The target is an SGNH hydrolase-type esterase domain-containing protein from Morganellaceae.

Target sequence: MLDWQRYAEQFSFEKYDTVYVILGTNDHVQISEKEKYTSKVRHFIQTIKARNQNVIWLLPPTLKDPTKNRLLDNTRHAIMTASQIEGITTVDTRTVLGETYKDAIDGTTVRTKDGIHITPNGALLTVTELLF

Starting nanobody, numbered sequentially along its chain: QVQLVESGGGLVQAGGSLRLSCAASGFTSGEYTYHWYRQAPGKEREWVAAIMNTGGKKHYADSVKGRFTISRDNAKNTVYLQMNSLKPEDTAVYYCNVLGVSGMPFLVTYWGQGTQVTVSS

All structures and outcomes here come from computational prediction, and none has been measured in an experiment.

Q: What do V101A and L107S, both in CDR3, do to the starting design?

A: Computed binding drops sharply. Ser107 keeps the backbone hydrogen bond to target Tyr20 but loses leucine's side-chain contacts with Tyr20, Ile22, Ala123, Leu124 and Val127. Ala101 loses target Leu124, and the binder shifts. Uncovering this hydrophobic patch is the likely cost.

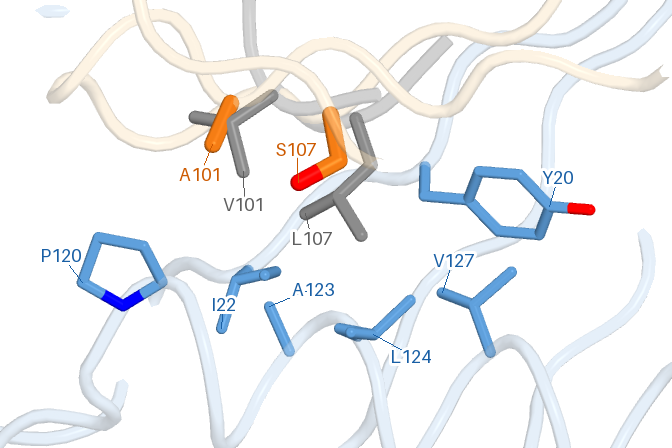
L107S and V101A, with old side chains gray, new ones orange, and target residues including Tyr20, Ile22 and Leu124 blue. Throughout, dashed lines are the polar contacts of just the one model drawn; the text follows the consensus of the predictions, so the two can differ.

Q: How does the starting design respond to T54V in CDR2 with F106E in CDR3?

A: It ranks far worse, and the binder cannot be placed reliably. Its Thr54 only grazed the target, whereas Phe106 sat among target Tyr7, Phe11, Phe13, Val19, Val21 and Phe44. So nonpolar a pocket probably cannot accommodate a charge.

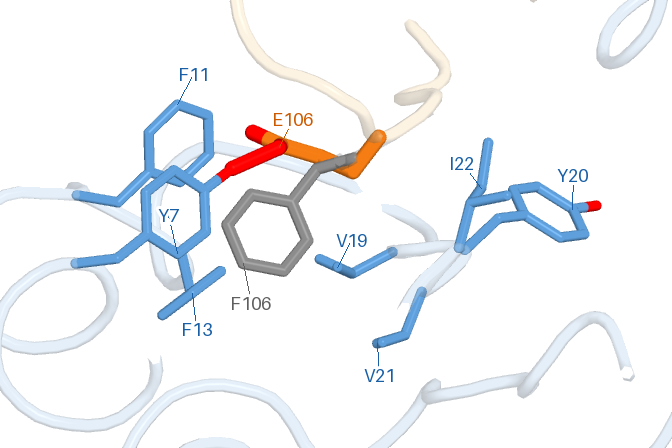
F106E with target Tyr7, Phe11, Phe13 and Val21.

Q: What if the starting design takes M52F, S102A and V108L?

A: Computed binding goes up, making this the running best. In CDR2, Phe52 adds target Leu125 to the existing Leu124 contact. Leu108 reaches target Phe11 and Val19 as well as Tyr16, while Ala102 gives up a hydrogen bond to that tyrosine. Broader hydrophobic contact plausibly outweighs the lost bond, though no single change can be credited.

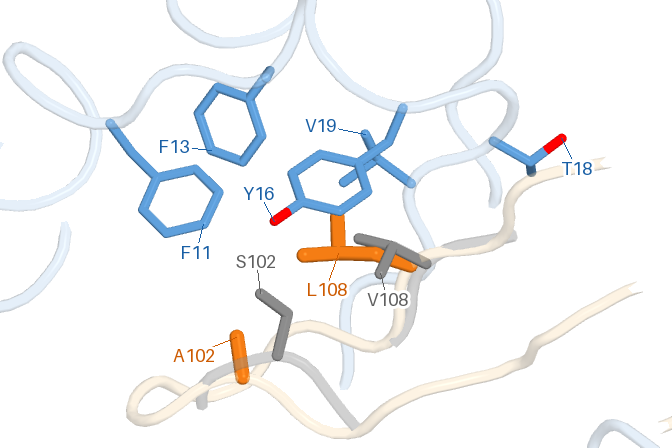
V108L and S102A beside target Phe11, Tyr16 and Val19.

Q: With those changes kept, what follows from A102M and T109I?

A: The variant ranks worse. Met102 merely brushes the target. Ile109 retains the backbone bonds to target Asp17 and Thr18, but loses threonine's side-chain hydrogen bonds to Thr18 and trades Tyr20 for Leu131. A bulkier group may fit poorly against this strand.

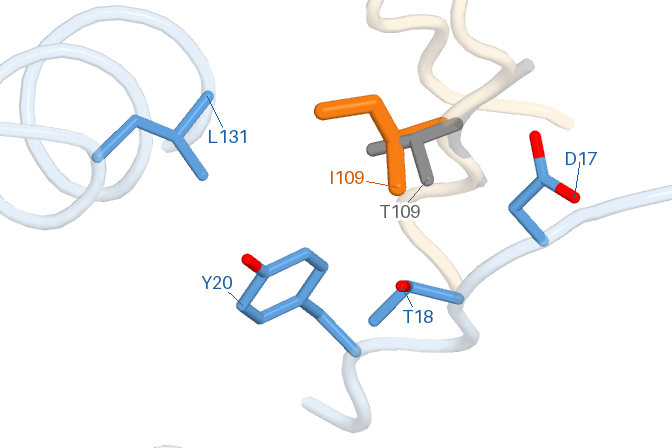
T109I with target Asp17, Thr18, Tyr20 and Leu131.

Q: How does E31Y in CDR1 fare together with V101A?

A: The pair ranks better and is carried forward. Tyr31 touches target Asn121 as well as Pro120, perhaps covering the start of that helix better than glutamate. Ala101 here keeps both of valine's target partners, Pro120 and Leu124, which suggests that L107S was the main liability in the first trial.

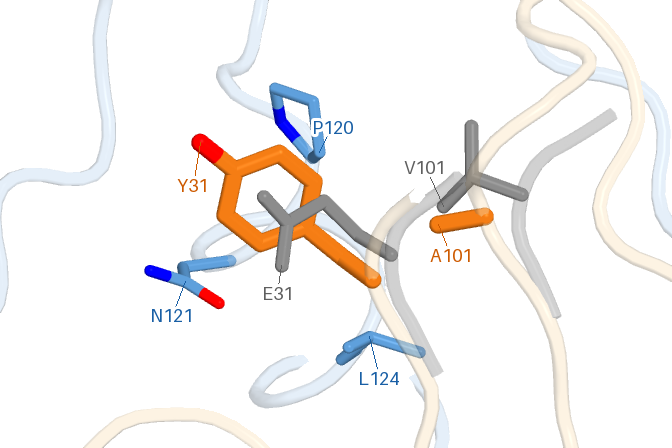
E31Y and V101A near target Pro120, Asn121 and Leu124.

Q: What happens with L107D and Y110F?

A: Computed binding falls steeply, and no dependable arrangement of the complex emerges. Binder Tyr110 had only marginal contact, so the likelier cause is Asp107, which brings a charge to where leucine covered the target's hydrophobic patch.

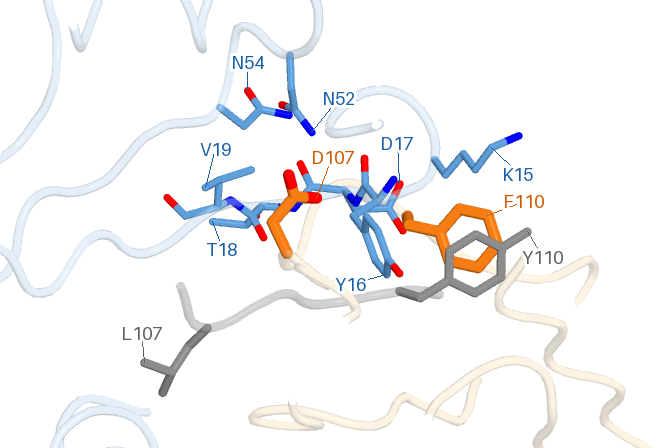
L107D and Y110F laid onto the earlier design's pose, with target Lys15, Tyr16, Asp17, Thr18 and Val19.

Q: Where do T54L and F106M leave the design?

A: It ranks below the running best. Leu54 finds no stable partner. Met106 still meets target Tyr7, Phe13 and Phe44 but loses Val21, suggesting that a flexible chain fills this pocket less well than an aromatic ring.

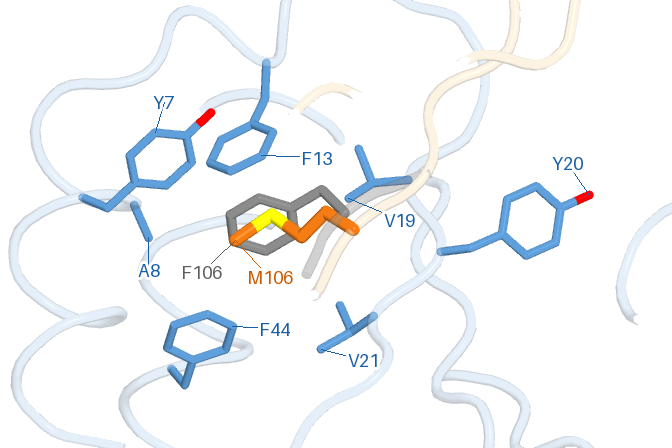
F106M among target Tyr7, Phe13, Val21 and Phe44.

Q: What is the effect of M104H with F106V?

A: Computed binding goes down. His104 rests against target Trp4, whereas methionine met Ile22 and Ala123. Val106 gains target Val19 but no longer reaches Phe44. Either change could be responsible, but valine may simply be too short for the pocket.

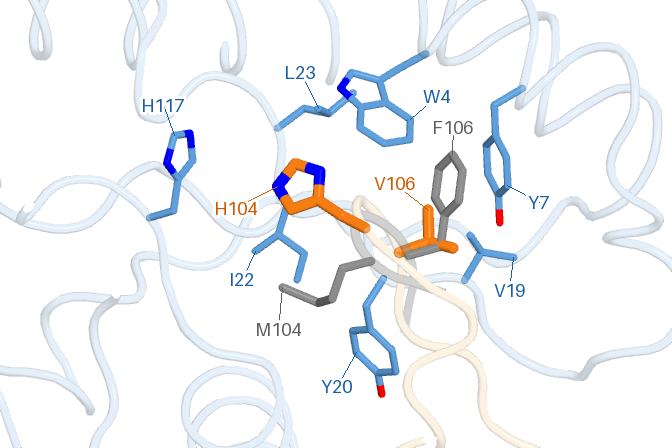
F106V and M104H with target Trp4, Tyr7, Val19 and Ile22.

Q: How do A50G and A101Y compare with the running best?

A: They rank worse. Gly50 loses a faint contact with target Thr128. Tyr101 keeps target Pro120 but exchanges Leu124 for Ala123, while binder Met104 comes away from target Ile22 and Ala123. The large ring may crowd its own loop.

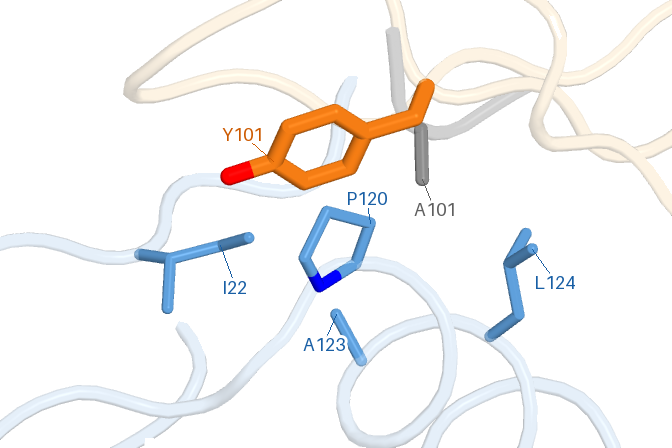
A101Y beside target Ile22, Pro120, Ala123 and Leu124.

Q: What comes of combining T33V, P105I and L108H?

A: Computed binding declines. Val33 settles against target Leu124, and Ile105 swaps target Trp4 for Leu2 and Tyr7 while keeping the backbone bond to Ile22. His108 holds target Tyr16 but loses Phe11 and Val19, a loss of hydrophobic contact that may outweigh the gains.

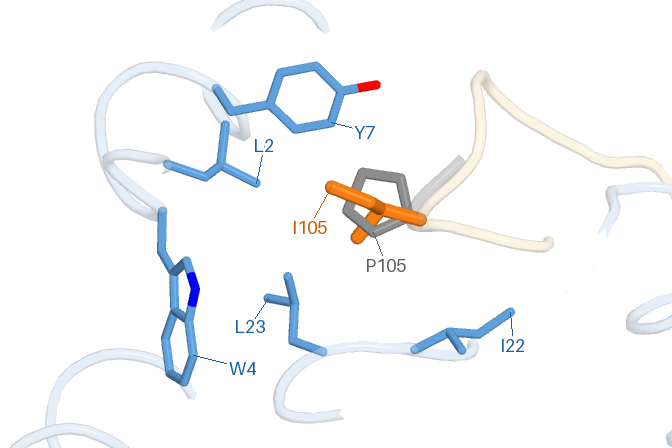
P105I with target Leu2, Trp4, Tyr7, Ile22 and Leu23.

Q: Suppose the changes are Y31L, L107K and Y110I. What results?

A: The design ranks far worse. Leu31 loses target Asn121, while Ile110 gains firmer contact with target Tyr16. Lys107 still lies along target Tyr20, Ile22 and Ala123 but misses Leu124 and Val127. Its carbon chain can partly imitate leucine, but its charged tip probably suits the patch poorly.

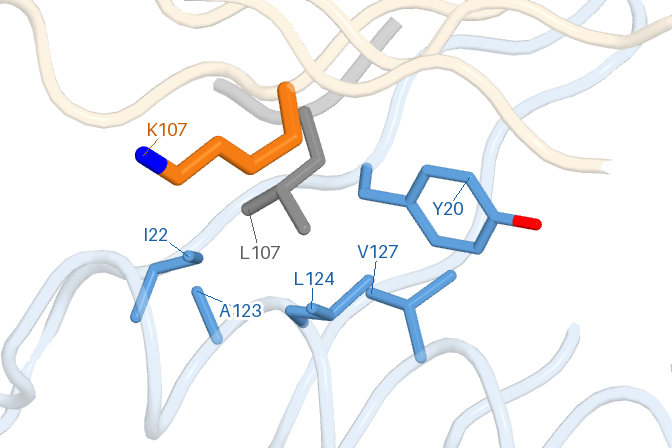
L107K with target Tyr20, Ile22, Ala123, Leu124 and Val127.

Q: What about L99F with L107R?

A: There is a large fall in computed binding. Arg107 keeps Tyr20 and Ile22 of the target but loses the helix residues Ala123, Leu124 and Val127. Phe99 trades target Tyr20 for Ala123. Both leucines had spanned strand and helix, and neither replacement does, which may explain the fall.

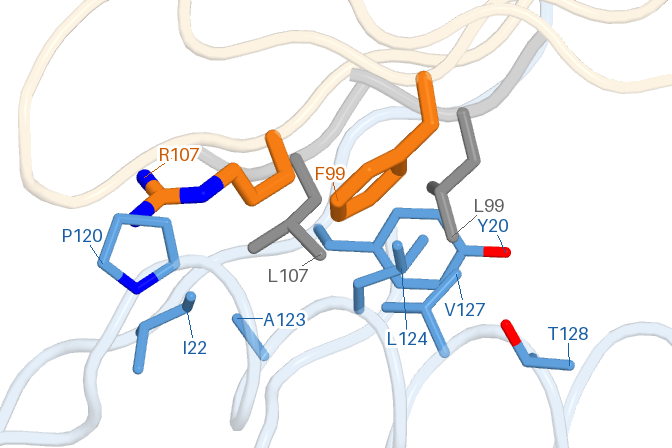
L107R and L99F near target Tyr20, Ile22, Leu124 and Val127.

Q: How does the design fare with T109A and Y110E?

A: It ranks about the same, and the running best stands. Ala109 loses threonine's side-chain contacts but preserves the backbone bonds to target Asp17 and Thr18. Glu110 hydrogen-bonds to the backbone of target Asp17 while approaching its negative charge, effects that may cancel. Backbone pairing seems to be what matters most here.

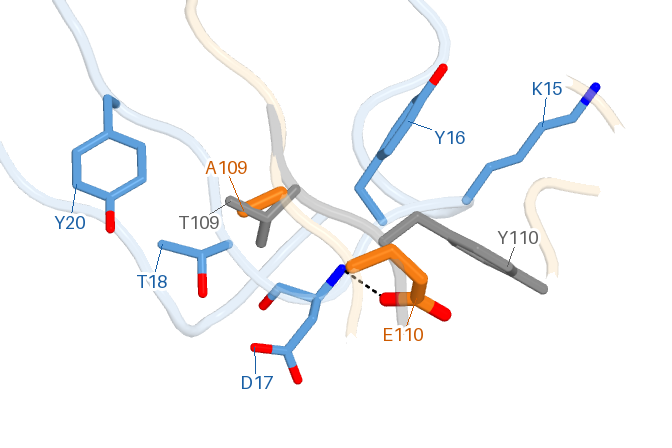
T109A and Y110E beside target Tyr16, Asp17, Thr18 and Tyr20.

Q: What do Y31T, F52D and L108Y do together?

A: They lower computed binding. Tyr108 keeps the same target partners as leucine, but Thr31 loses target Asn121, and Asp52 gives up phenylalanine's hold on target Leu124, Leu125 and Thr128. The losses along that helix are the more evident explanation.

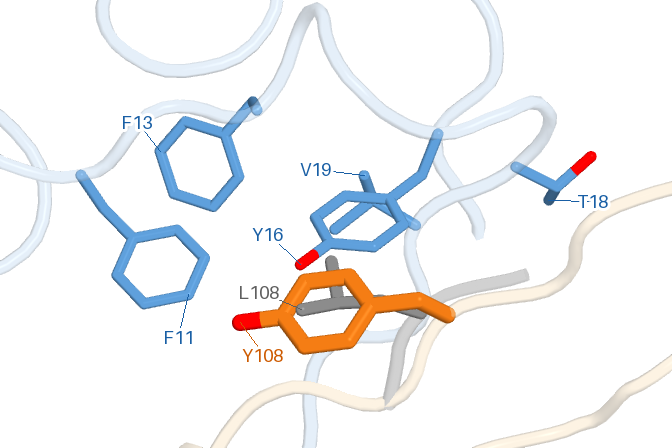
L108Y with target Phe11, Phe13, Tyr16 and Val19.

Q: Where does a variant with L107Y and L108R rank?

A: It ranks far worse, with no trustworthy placement on the target. Both binder leucines occupied hydrophobic sites. Tyrosine may be too bulky for the first and arginine too polar for the second, but there are no reliable new contacts to check this against.

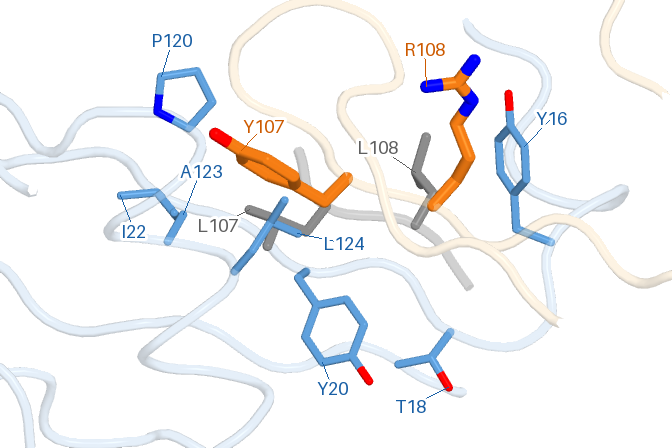
L107Y and L108R with target Tyr16, Tyr20, Ile22 and Leu124.

Q: What is the outcome of P105T with L108N?

A: Computed binding goes down a long way. Thr105 gains a hydrogen bond to target Tyr7 and loses Trp4. Asn108, like histidine earlier, keeps only target Tyr16, and binder Met104 leaves target Ile22 and Ala123. A polar amide at 108 is probably a poor substitute for leucine.

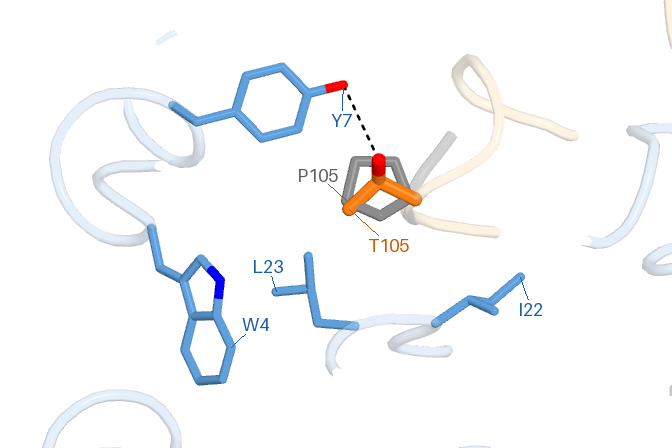
P105T beside target Trp4, Tyr7, Ile22 and Leu23.

Q: How do T33V and P105A affect the running best?

A: The variant ranks better and takes its place. Val33 firms up a marginal contact with target Leu124. Ala105 exchanges target Trp4 for Tyr7, retaining Leu23 and the backbone bond to Ile22, and binder His35 gains a hydrogen bond to target Thr128. Proline is evidently dispensable, and the earlier setback involving T33V probably came from P105I or L108H.

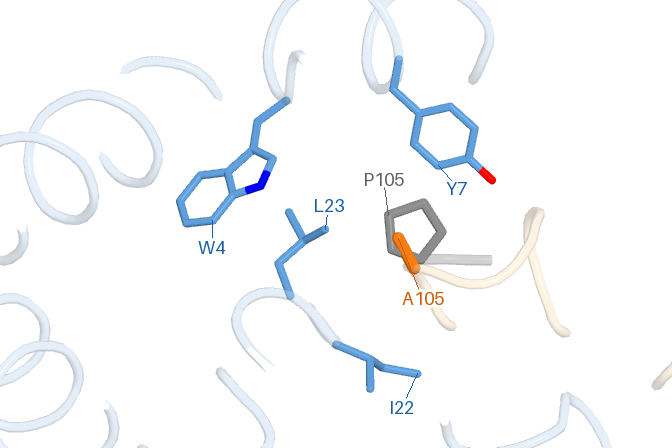
P105A beside target Trp4, Tyr7, Ile22 and Leu23.

Q: On that design, what do G103A and L107I do?

A: Computed binding drops greatly. Ala103 leans on target Tyr7, while Ile107 keeps the backbone bond to target Tyr20 and swaps Ile22 for Leu124. Binder His35 and Trp47 lose target Leu131. These contacts do not readily explain so large a drop. The loop may need glycine's flexibility, leucine's exact shape, or both.

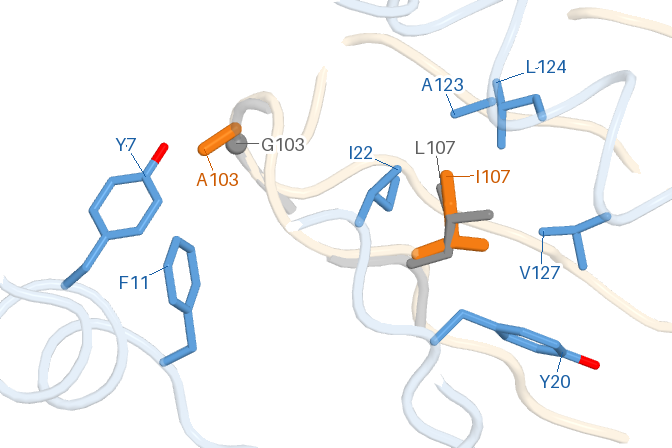
L107I and G103A with target Tyr7, Tyr20, Ile22 and Leu124.

The best design overall carries E31Y, T33V, M52F, V101A, S102A, P105A and V108L. It ranks far better than the start, and its interface is predicted with confidence.

Final sequence: QVQLVESGGGLVQAGGSLRLSCAASGFTSGYYVYHWYRQAPGKEREWVAAIFNTGGKKHYADSVKGRFTISRDNAKNTVYLQMNSLKPEDTAVYYCNVLGAAGMAFLLTYWGQGTQVTVSS

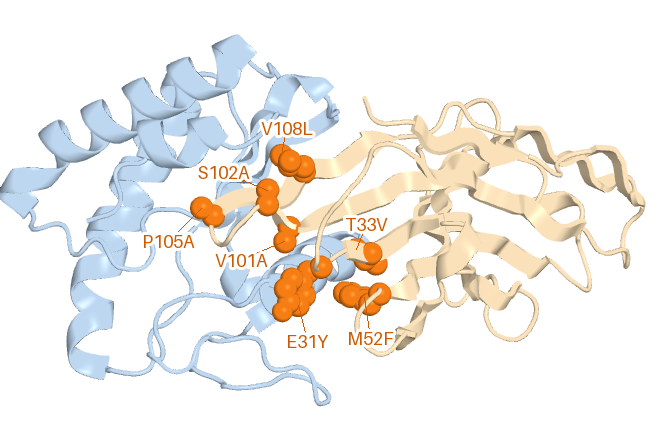
The whole final complex, with the target pale blue, the binder pale orange and side chains that differ from the start as orange spheres.

The predictions favor a CDR3 whose backbone pairs with the target, joining binder positions 105, 107 and 109 to target Ile22, Tyr20, Thr18 and Asp17. Hydrophobic side chains appear to anchor this stretch: Phe106 in the pocket lined by target Tyr7, Phe13 and Phe44, Leu107 and Leu99 between target Tyr20 and the helix bearing Val127, and Leu108 against target Tyr16 and Val19. Along that helix, the favored combination on the binder is aromatic residues at 31 and 52 with valine at 33. Alanine suffices at 101, 102 and 105.

The predictions disfavor charge at binder positions 52, 106 and 107, polar residues at 108, nonaromatic replacements at 106, and extra bulk at 101 or 109. Because changes always came in groups, these preferences are inferences. The most consistent is to keep Leu107, since every variant that replaces it, even with isoleucine, ranks far worse.